A surface that mixes positive charges with exposed aromatic and aliphatic side chains asks two things of a binder: it must pair with flexible, well-solvated lysines and arginines, and it must cover the hydrophobic groups between them. The site considered here, on the basic phospholipase A2 homolog bothropstoxin-I, poses this problem to a nanobody (VHH). All structures and binding outcomes below are computed predictions rather than measurements.

Target sequence: MRTLWIMAVLLVGVEGSLFELGKMILQETGKNPAKSYGAYGCNCGVLGRGKPKDATDRCCYVHKCCYKKLTGCDPKKDRYSYSWKDKTIVCGENNPCLKELCECDKAVAICLRENLGTYNKKYRYHLKPFCKKADPC

Starting nanobody sequence: DVQLVESGGGLVQAGGSLRLSCAASGFTISDYQTYWGRQAPGKGREWVSGIDADGDTTAYASSVKGRFTISRDNAKNTLYLQMNNLKPEDTALYYCAKVSYDDDYKTYWGQGTQVTVSS

Computed backbone of the complex, before any changes:
Amino acid sequence: MRTLWIMAVLLVGVEGSLFELGKMILQETGKNPAKSYGAYGCNCGVLGRGKPKDATDRCCYVHKCCYKKLTGCDPKKDRYSYSWKDKTIVCGENNPCLKELCECDKAVAICLRENLGTYNKKYRYHLKPFCKKADPC
Amino acid sequence: DVQLVESGGGLVQAGGSLRLSCAASGFTISDYQTYWGRQAPGKGREWVSGIDADGDTTAYASSVKGRFTISRDNAKNTLYLQMNNLKPEDTALYYCAKVSYDDDYKTYWGQGTQVTVSS
């Protein structure tokens, strides 16, 4: 049942807006979303949240908190539209919740790019038992 | 070459203590997540205790929590497992293990050290 969210897109199909998120991450970072972020730290790619290990992990922590604020749409079921204009993610969705969902995904993709300088491979495939409990959003 | 060499096992009475050591070579132990596993006769491998690469966080299987303590000495490149209040069901071959982040979660294991707990 534990499927890397980008790997699930490639092997078993993608649910909801995980497809758009993966594209955004690739567009902003130039990195393979599943390999680089699918199991990074305590917050990237895993269910739940944990105390972030570094800045990259904190991007994902904030992203999960962003999802918790959504009302009226479901990242597991819903899709949204966006465009890549002048190397910038532009959320073009009409529905208020889908607009917020798109903005959550845009924010994490940018955050991950901005923190590539401190990305550390030692946190790839970080085991969940090594995660301390996260603060509340 | 990556090598993990376990030592410190032996025969001990129930309620007793042992300290296992795992000497690592071919890599720097503080750069990796490492853990202890065990295998009782006729059973599969069981994860026992682990420590993250930073050394900040330790974790334990519920069957050993409160009795076992994992620790690490980075200067000696060595992982330890202090085992207290040992029970016959702790009888197993104990291994240390290293997780590689370059081989899609490939695990390297040592040869193991035998722990036998008699009643």

Numbering is sequential along each chain and follows no antibody scheme. In the starting complex, binder Gln33 in CDR1 hydrogen-bonds to the backbone of target Tyr125 and Leu127 and rests against His126 and Phe130. In CDR2, binder Asp52 and Asp54 form salt bridges with target Lys53, and Asp54 also engages target Lys122 and Tyr123. Binder Asp52, Thr57 and Ala59 gather around target Phe130, while CDR3 meets target Lys121, Lys122, Tyr125 and Leu127.

Each design makes substitutions in the baseline, meaning the best nanobody so far, and is compared with it.

## Design 1: positions 51 and 59

Relative to the baseline, p.Ile51Val with p.Ala59Arg weakens the predicted association with the target. In the starting CDR2, Ile51 only grazes target Phe130, whereas Ala59 lies against target Pro129 and Phe130. A long, charged arginine may suit that nonpolar patch poorly, but the variant has no reliable pose to confirm this. The starting sequence remains the baseline.

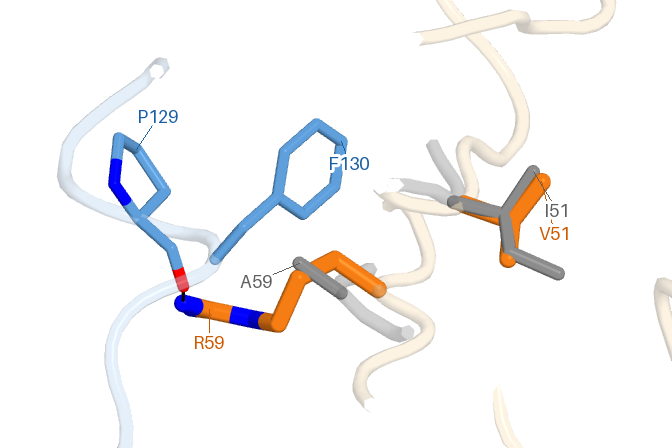
Binder p.Ala59Arg and p.Ile51Val near target Pro129 and Phe130, with old side chains gray, new ones orange and target residues blue. Dashes in these pictures mark polar contacts in a single prediction; the discussion ignores those that don't recur across predictions.

## Design 2: positions 31, 101 and 105

As a result of p.Asp31Ile, p.Tyr101Lys and p.Tyr105Pro, predicted affinity is gained. Binder position 31 stays at the margin of target Lys122, and binder Lys101 lies against target Lys121 and Lys122, as the tyrosine does. Binder Pro105 keeps the contact with target Tyr125 but gives up Leu127, while binder Asp103 newly rests against target Lys35.

Proline restricts the backbone and may favor a useful CDR3 shape, although no single substitution can be credited. All three are carried forward.

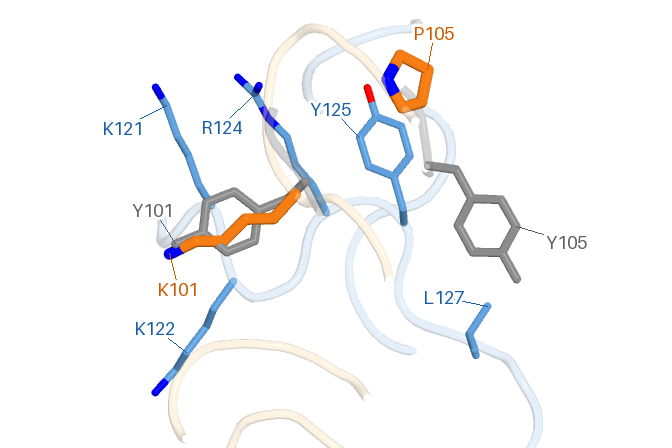
Binder p.Tyr101Lys and p.Tyr105Pro with target Lys121, Lys122, Arg124, Tyr125 and Leu127.

## Design 3: positions 56 and 57

Together, p.Asp56Glu and p.Thr57Tyr are expected to weaken binding greatly. In the baseline CDR2, Asp56 has only glancing contact with target Lys53 and Lys132, and Thr57 sits against target Phe130. A tyrosine ring may crowd this spot, but the variant cannot be placed with confidence, and neither substitution is kept.

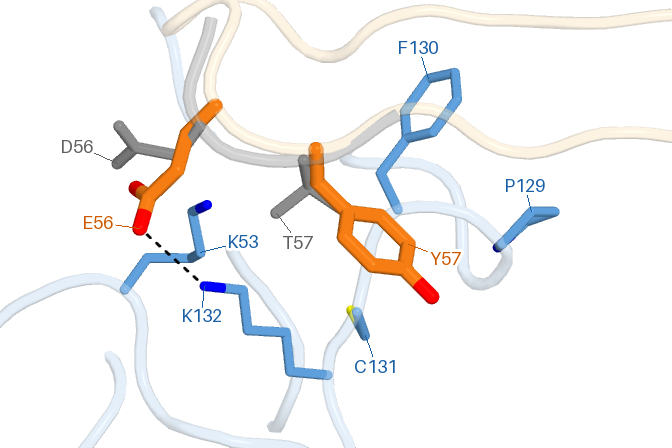
Binder p.Thr57Tyr and p.Asp56Glu beside target Lys53, Phe130 and Lys132.

## Design 4: positions 34 and 57

In models of the complex, the variant with p.Thr34Ala and p.Thr57Ser binds far less favorably than the baseline. Binder Thr34 in CDR1 scarcely reaches target Phe130, the ring that binder Thr57 helps to cover. Trimming both threonines could loosen that packing or the support of the loops. No dependable pose emerges to distinguish these possibilities, and the baseline stands.

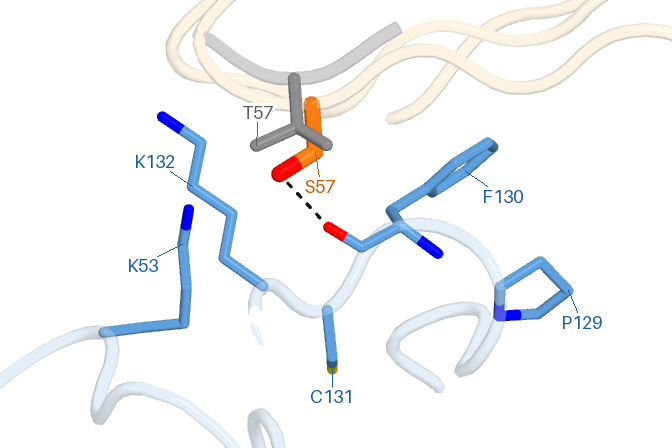
Binder p.Thr57Ser with target Lys53 and the stretch from Pro129 to Lys132.

## Design 5: positions 102 and 103

The pair p.Asp102Ile and p.Asp103Lys gives a much worse predicted binder. In the baseline CDR3, Asp102 brushes target Tyr125, and Asp103 forms salt bridges with target Lys35 and Arg124. The variant's binding geometry is uncertain, but removing two carboxylates and adding a lysine beside basic residues plausibly turns attraction into repulsion. Both aspartates are retained.

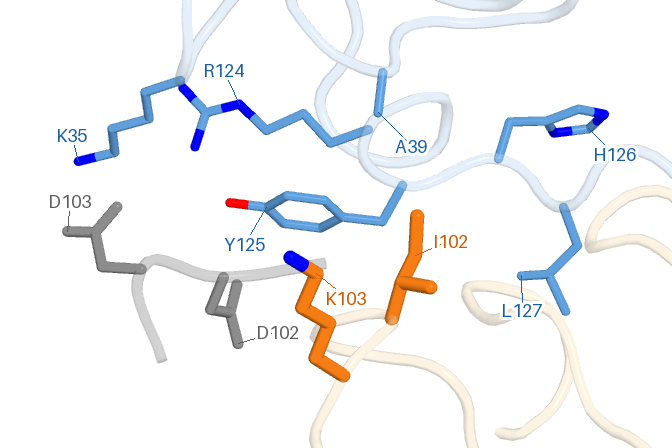
Binder p.Asp103Lys and p.Asp102Ile, overlaid on the earlier design's pose, with target Lys35, Arg124 and Tyr125.

## Design 6: positions 57 and 100

Compared with the baseline, p.Thr57Tyr with p.Ser100Thr sharply weakens the modelled association. Binder Ser100 makes little contact with target Tyr125, while binder Thr57 directly adjoins target Phe130. The variant has no trustworthy pose and is dropped. Suspicion falls on the tyrosine shared with design 3, although the added methyl group at position 100 could also matter.

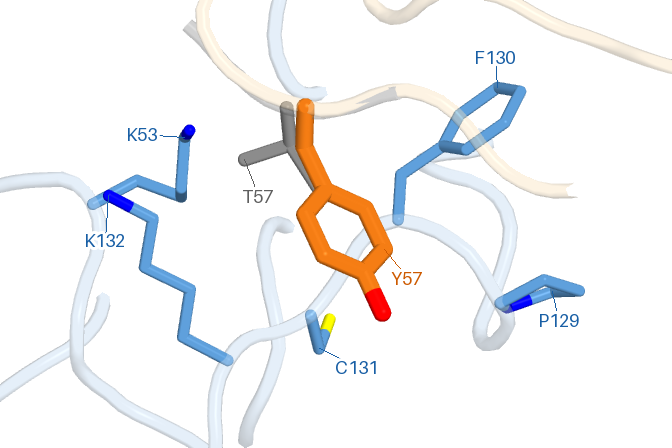
Binder p.Thr57Tyr near target Lys53, Pro129, Phe130 and Lys132.

## Design 7: positions 34 and 102

As a result of p.Thr34Tyr and p.Asp102Asn, much predicted affinity is lost. Binder Thr34 and Asp102 only skim target Phe130 and Tyr125, respectively, and the new complex is poorly defined, so the contacts do not explain the loss. Extra bulk at position 34 or the missing charge at 102 could be responsible. Neither substitution is kept.

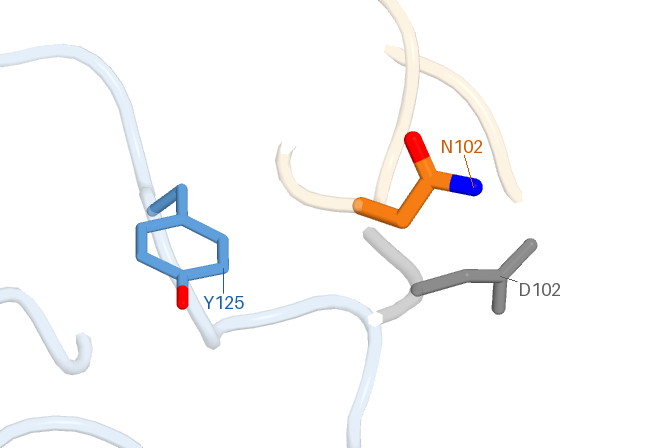
Binder p.Asp102Asn beside target Tyr125.

## Design 8: positions 57 and 105

Combining p.Thr57Tyr and p.Pro105Trp is expected to weaken binding severely. Large aromatics replace two compact binder residues, Thr57 against target Phe130 and Pro105 against target Tyr125, and no convincing pose results. Tyrosine at 57 now accompanies a large loss with three different partners, which suggests a poor fit without isolating it. The baseline is unchanged.

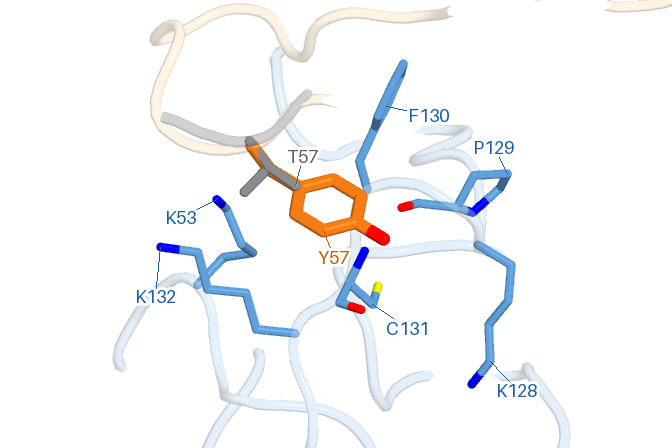
Binder p.Thr57Tyr, overlaid on the earlier design's pose, with target Lys53 and Lys128 through Lys132.

## Design 9: positions 100 and 101

In the computed complex, the variant with p.Ser100Asp and p.Lys101Asn binds more favorably than the baseline. Binder position 100 remains peripheral to target Tyr125. Where binder Lys101 simply leans on target Lys121 and Lys122, Asn101 rests on Lys121, hydrogen-bonds to its backbone and makes a backbone hydrogen bond with target Arg124. Binder Asp102 gains a salt bridge with target Lys121, while binder Asp103 loses its bridge to target Lys35.

The new hydrogen bonds and a more negative CDR3 probably both suit this basic segment. The two substitutions join the baseline.

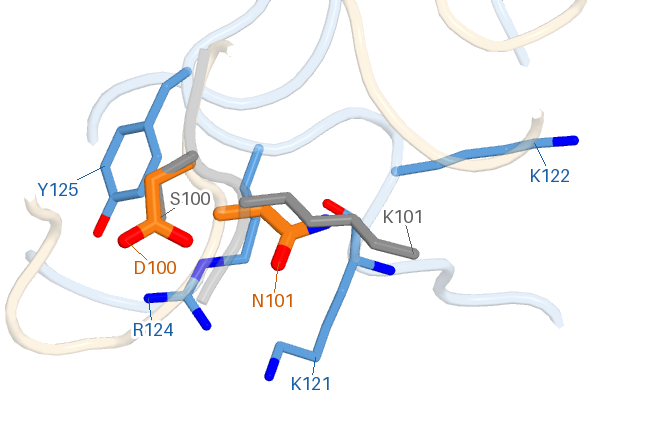
Binder p.Lys101Asn and p.Ser100Asp with target Lys121, Lys122, Arg124 and Tyr125.

## Design 10: positions 100, 101 and 105

The set p.Asp100Glu, p.Asn101Tyr and p.Pro105Lys yields a far worse predicted binder. Binder Glu100 still hardly meets target Tyr125. Binder Tyr101 contacts target Lys121 and Lys122 without the asparagine's hydrogen bonds, and binder Lys105, unlike the proline, finds no lasting partner.

Binder Asp102 also loses its backbone hydrogen bond to target Tyr125, and binder Asp103 its salt bridge with target Arg124. The disturbance appears to spread along CDR3, and the design is discarded.

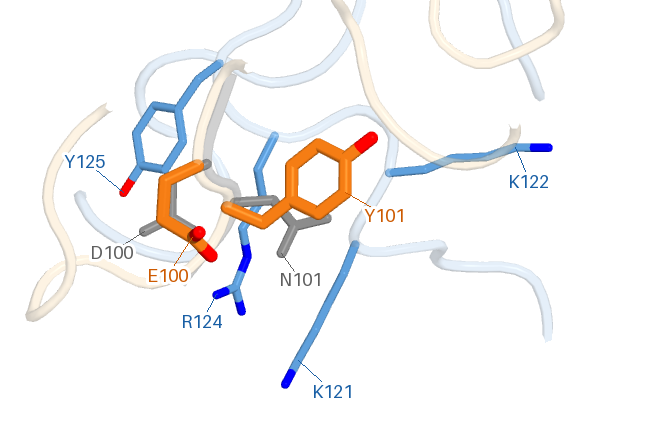
Binder p.Asn101Tyr and p.Asp100Glu near target Lys121, Lys122, Arg124 and Tyr125.

## Design 11: positions 50 and 102

Relative to the baseline, p.Gly50Trp with p.Asp102Glu greatly weakens the predicted association. Binder Gly50 lies at the fringe of target Phe130, and binder Asp102 holds target Lys121 by a salt bridge and Tyr125 by a backbone hydrogen bond. Tryptophan may find no room, or the longer glutamate may misplace its charge. Without a reliable pose the cause stays open, and neither substitution is kept.

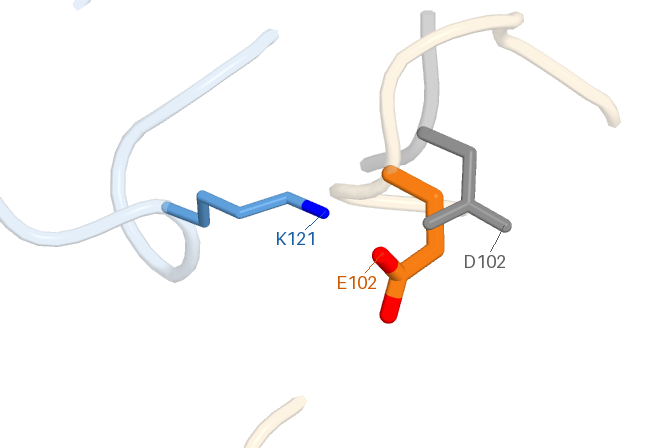
Binder p.Asp102Glu, overlaid on the earlier design's pose, with target Lys121.

## Design 12: positions 53 and 101

With p.Ala53Pro and p.Asn101His, computed affinity falls steeply. Binder Pro53 contacts target Lys122 just as the alanine does. Binder His101 lies against target Lys121 and Lys122 but lacks the asparagine's hydrogen bonds, and the salt bridge from binder Asp102 to target Lys121 disappears. These polar losses are a likely cause, though proline could also strain CDR2. The baseline stands.

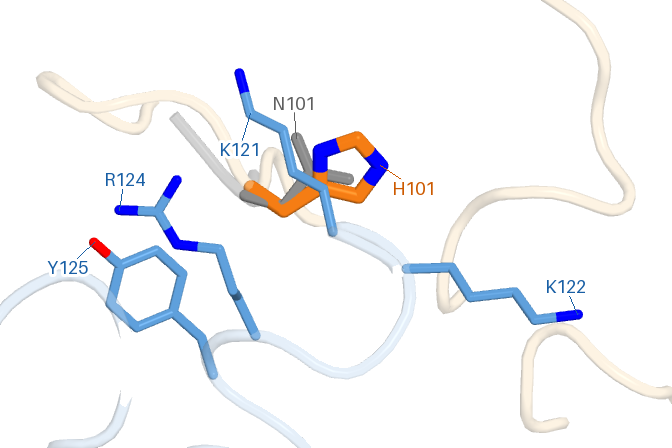
Binder p.Asn101His beside target Lys121, Lys122, Arg124 and Tyr125.

## Design 13: positions 31, 57 and 59

Together, p.Ile31Asp, p.Thr57Asp and p.Ala59Leu are expected to leave binding about as it is. Binder Asp57 preserves the contact with target Phe130 and adds salt bridges to target Lys53 and Lys132. Binder Leu59 covers target Pro129 and Phe130, as the alanine does, and binder position 31 stays marginal to target Lys122.

The new salt bridges bring no net gain, perhaps because desolvation or another substitution offsets them. The design is not carried forward.

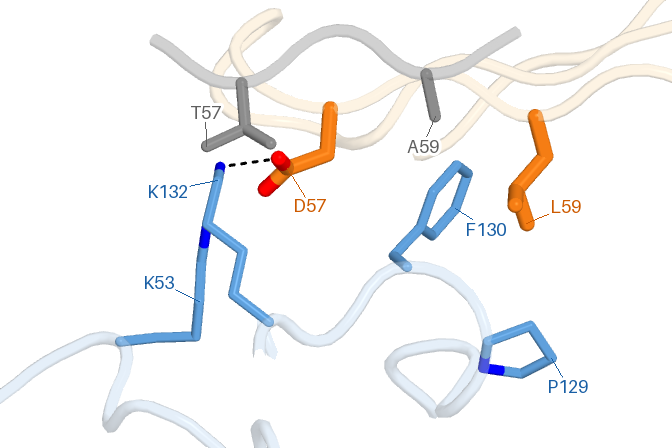
Binder p.Thr57Asp and p.Ala59Leu with target Lys53, Pro129, Phe130 and Lys132.

## Design 14: positions 31 and 99

In the modelled complex, the variant with p.Ile31Asp and p.Val99Ile binds more favorably than the baseline. Binder Val99 scarcely reaches target Tyr125 and Leu127, whereas Ile99, one carbon larger, settles against Leu127. The restored binder Asp31 still only grazes target Lys122. Closer hydrophobic packing is a plausible explanation, although the added negative charge may also help near this basic surface. Both substitutions are kept.

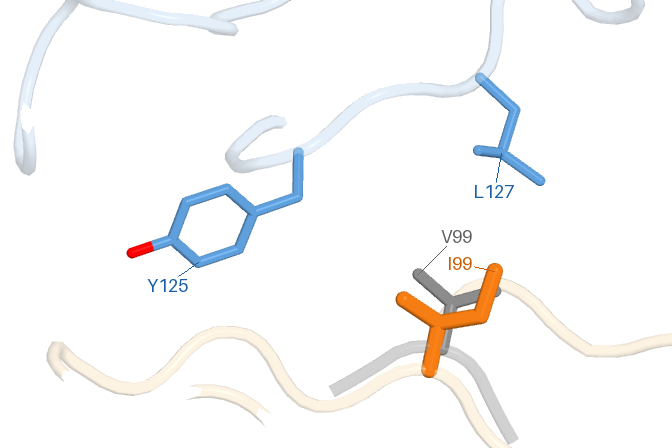
Binder p.Val99Ile with target Tyr125 and Leu127.

## Design 15: positions 50, 57 and 101

The combination of p.Gly50Val, p.Thr57Ile and p.Asn101Glu makes a much worse predicted binder. The first two add bulk near target Phe130, and the third replaces the asparagine that hydrogen-bonds to target Lys121 and Arg124. Either region could be disrupted, but the variant's placement is too uncertain to tell. None of the three is kept.

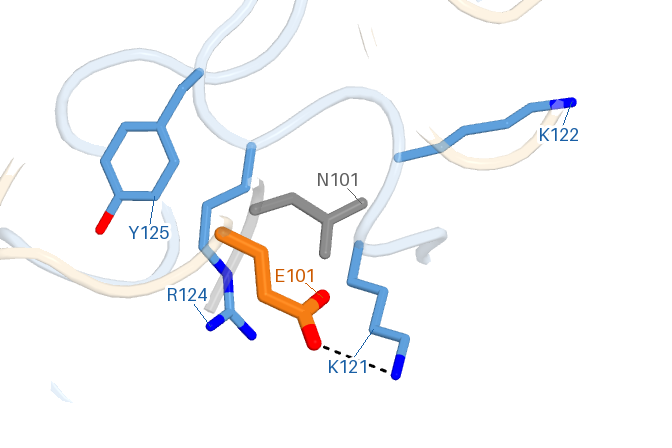
Binder p.Asn101Glu near target Lys121, Lys122, Arg124 and Tyr125.

## Design 16: positions 101 and 105

Against the baseline, p.Asn101Ile with p.Pro105Leu greatly weakens the computed association. Binder Ile101 still touches target Lys121, and binder Leu105 still meets target Tyr125. However, the hydrogen bonds of position 101 vanish, as does the backbone bond between binder Asp102 and target Tyr125. A new hydrogen bond from binder Thr57 to the backbone of target Phe130 apparently cannot compensate, and the baseline is retained.

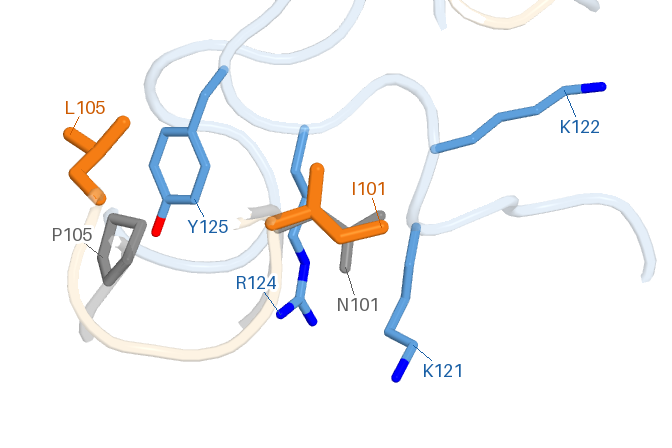
Binder p.Asn101Ile and p.Pro105Leu with target Lys121, Lys122, Arg124 and Tyr125.

## Design 17: positions 57 and 102

As a result of p.Thr57Trp and p.Asp102Tyr, a great deal of predicted affinity is lost. Tryptophan may overfill the space beside target Phe130, and tyrosine cannot reproduce the aspartate's salt bridge with target Lys121. No credible pose is available to test either explanation, and the design is set aside.

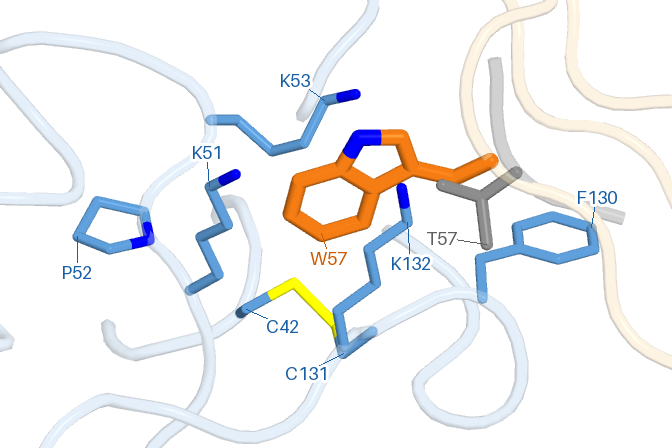
Binder p.Thr57Trp among target Cys42, Lys53, Phe130, Cys131 and Lys132.

## The final design and what the predictions favor

Design 14 is the best overall, with a confidently modelled interface and far better predicted binding than the start. Because position 31 returns to aspartate, its net substitutions all lie in CDR3: p.Val99Ile, p.Ser100Asp, p.Tyr101Asn and p.Tyr105Pro.

Final nanobody sequence: DVQLVESGGGLVQAGGSLRLSCAASGFTISDYQTYWGRQAPGKGREWVSGIDADGDTTAYASSVKGRFTISRDNAKNTLYLQMNNLKPEDTALYYCAKIDNDDDPKTYWGQGTQVTVSS

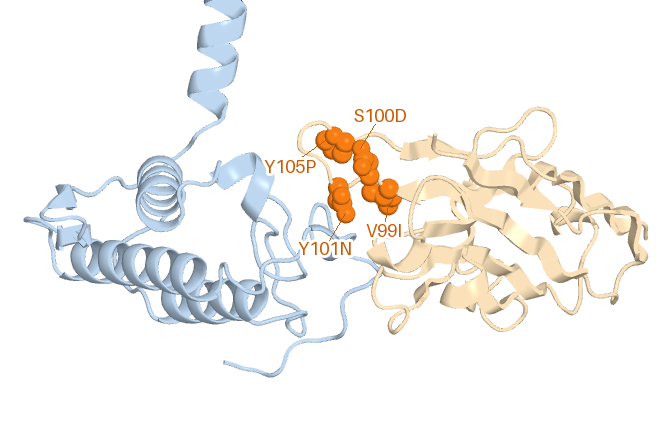
The whole final complex, with the target pale blue, the binder pale orange and side chains that differ from the start as orange spheres.

The predictions favor short acidic side chains facing the target's basic groups. Binder Asp52 and Asp54 pair with target Lys53, Asp54 also with target Lys122, Asp102 with target Lys121, and Asp103 with target Arg124. Binder Gln33 and Asn101 supply amides that hydrogen-bond to the target backbone. Positions 33, 52 and 54 are never varied, so their importance is inferred from contacts alone.

For the hydrophobic residues, the predictions favor modestly sized partners: binder Ile99 on target Leu127, binder Pro105 on target Tyr125, and binder Thr57 and Ala59 on target Phe130. Aspartate at 57 and leucine at 59 are tolerated in one combined design.

The predictions disfavor designs that enlarge binder Gly50, put an aromatic at 57, or replace Asn101, Asp102, Asp103 or Pro105. Even conservative substitutions at 57 and 102 accompany large predicted losses, although every such result comes from substitutions made in combination.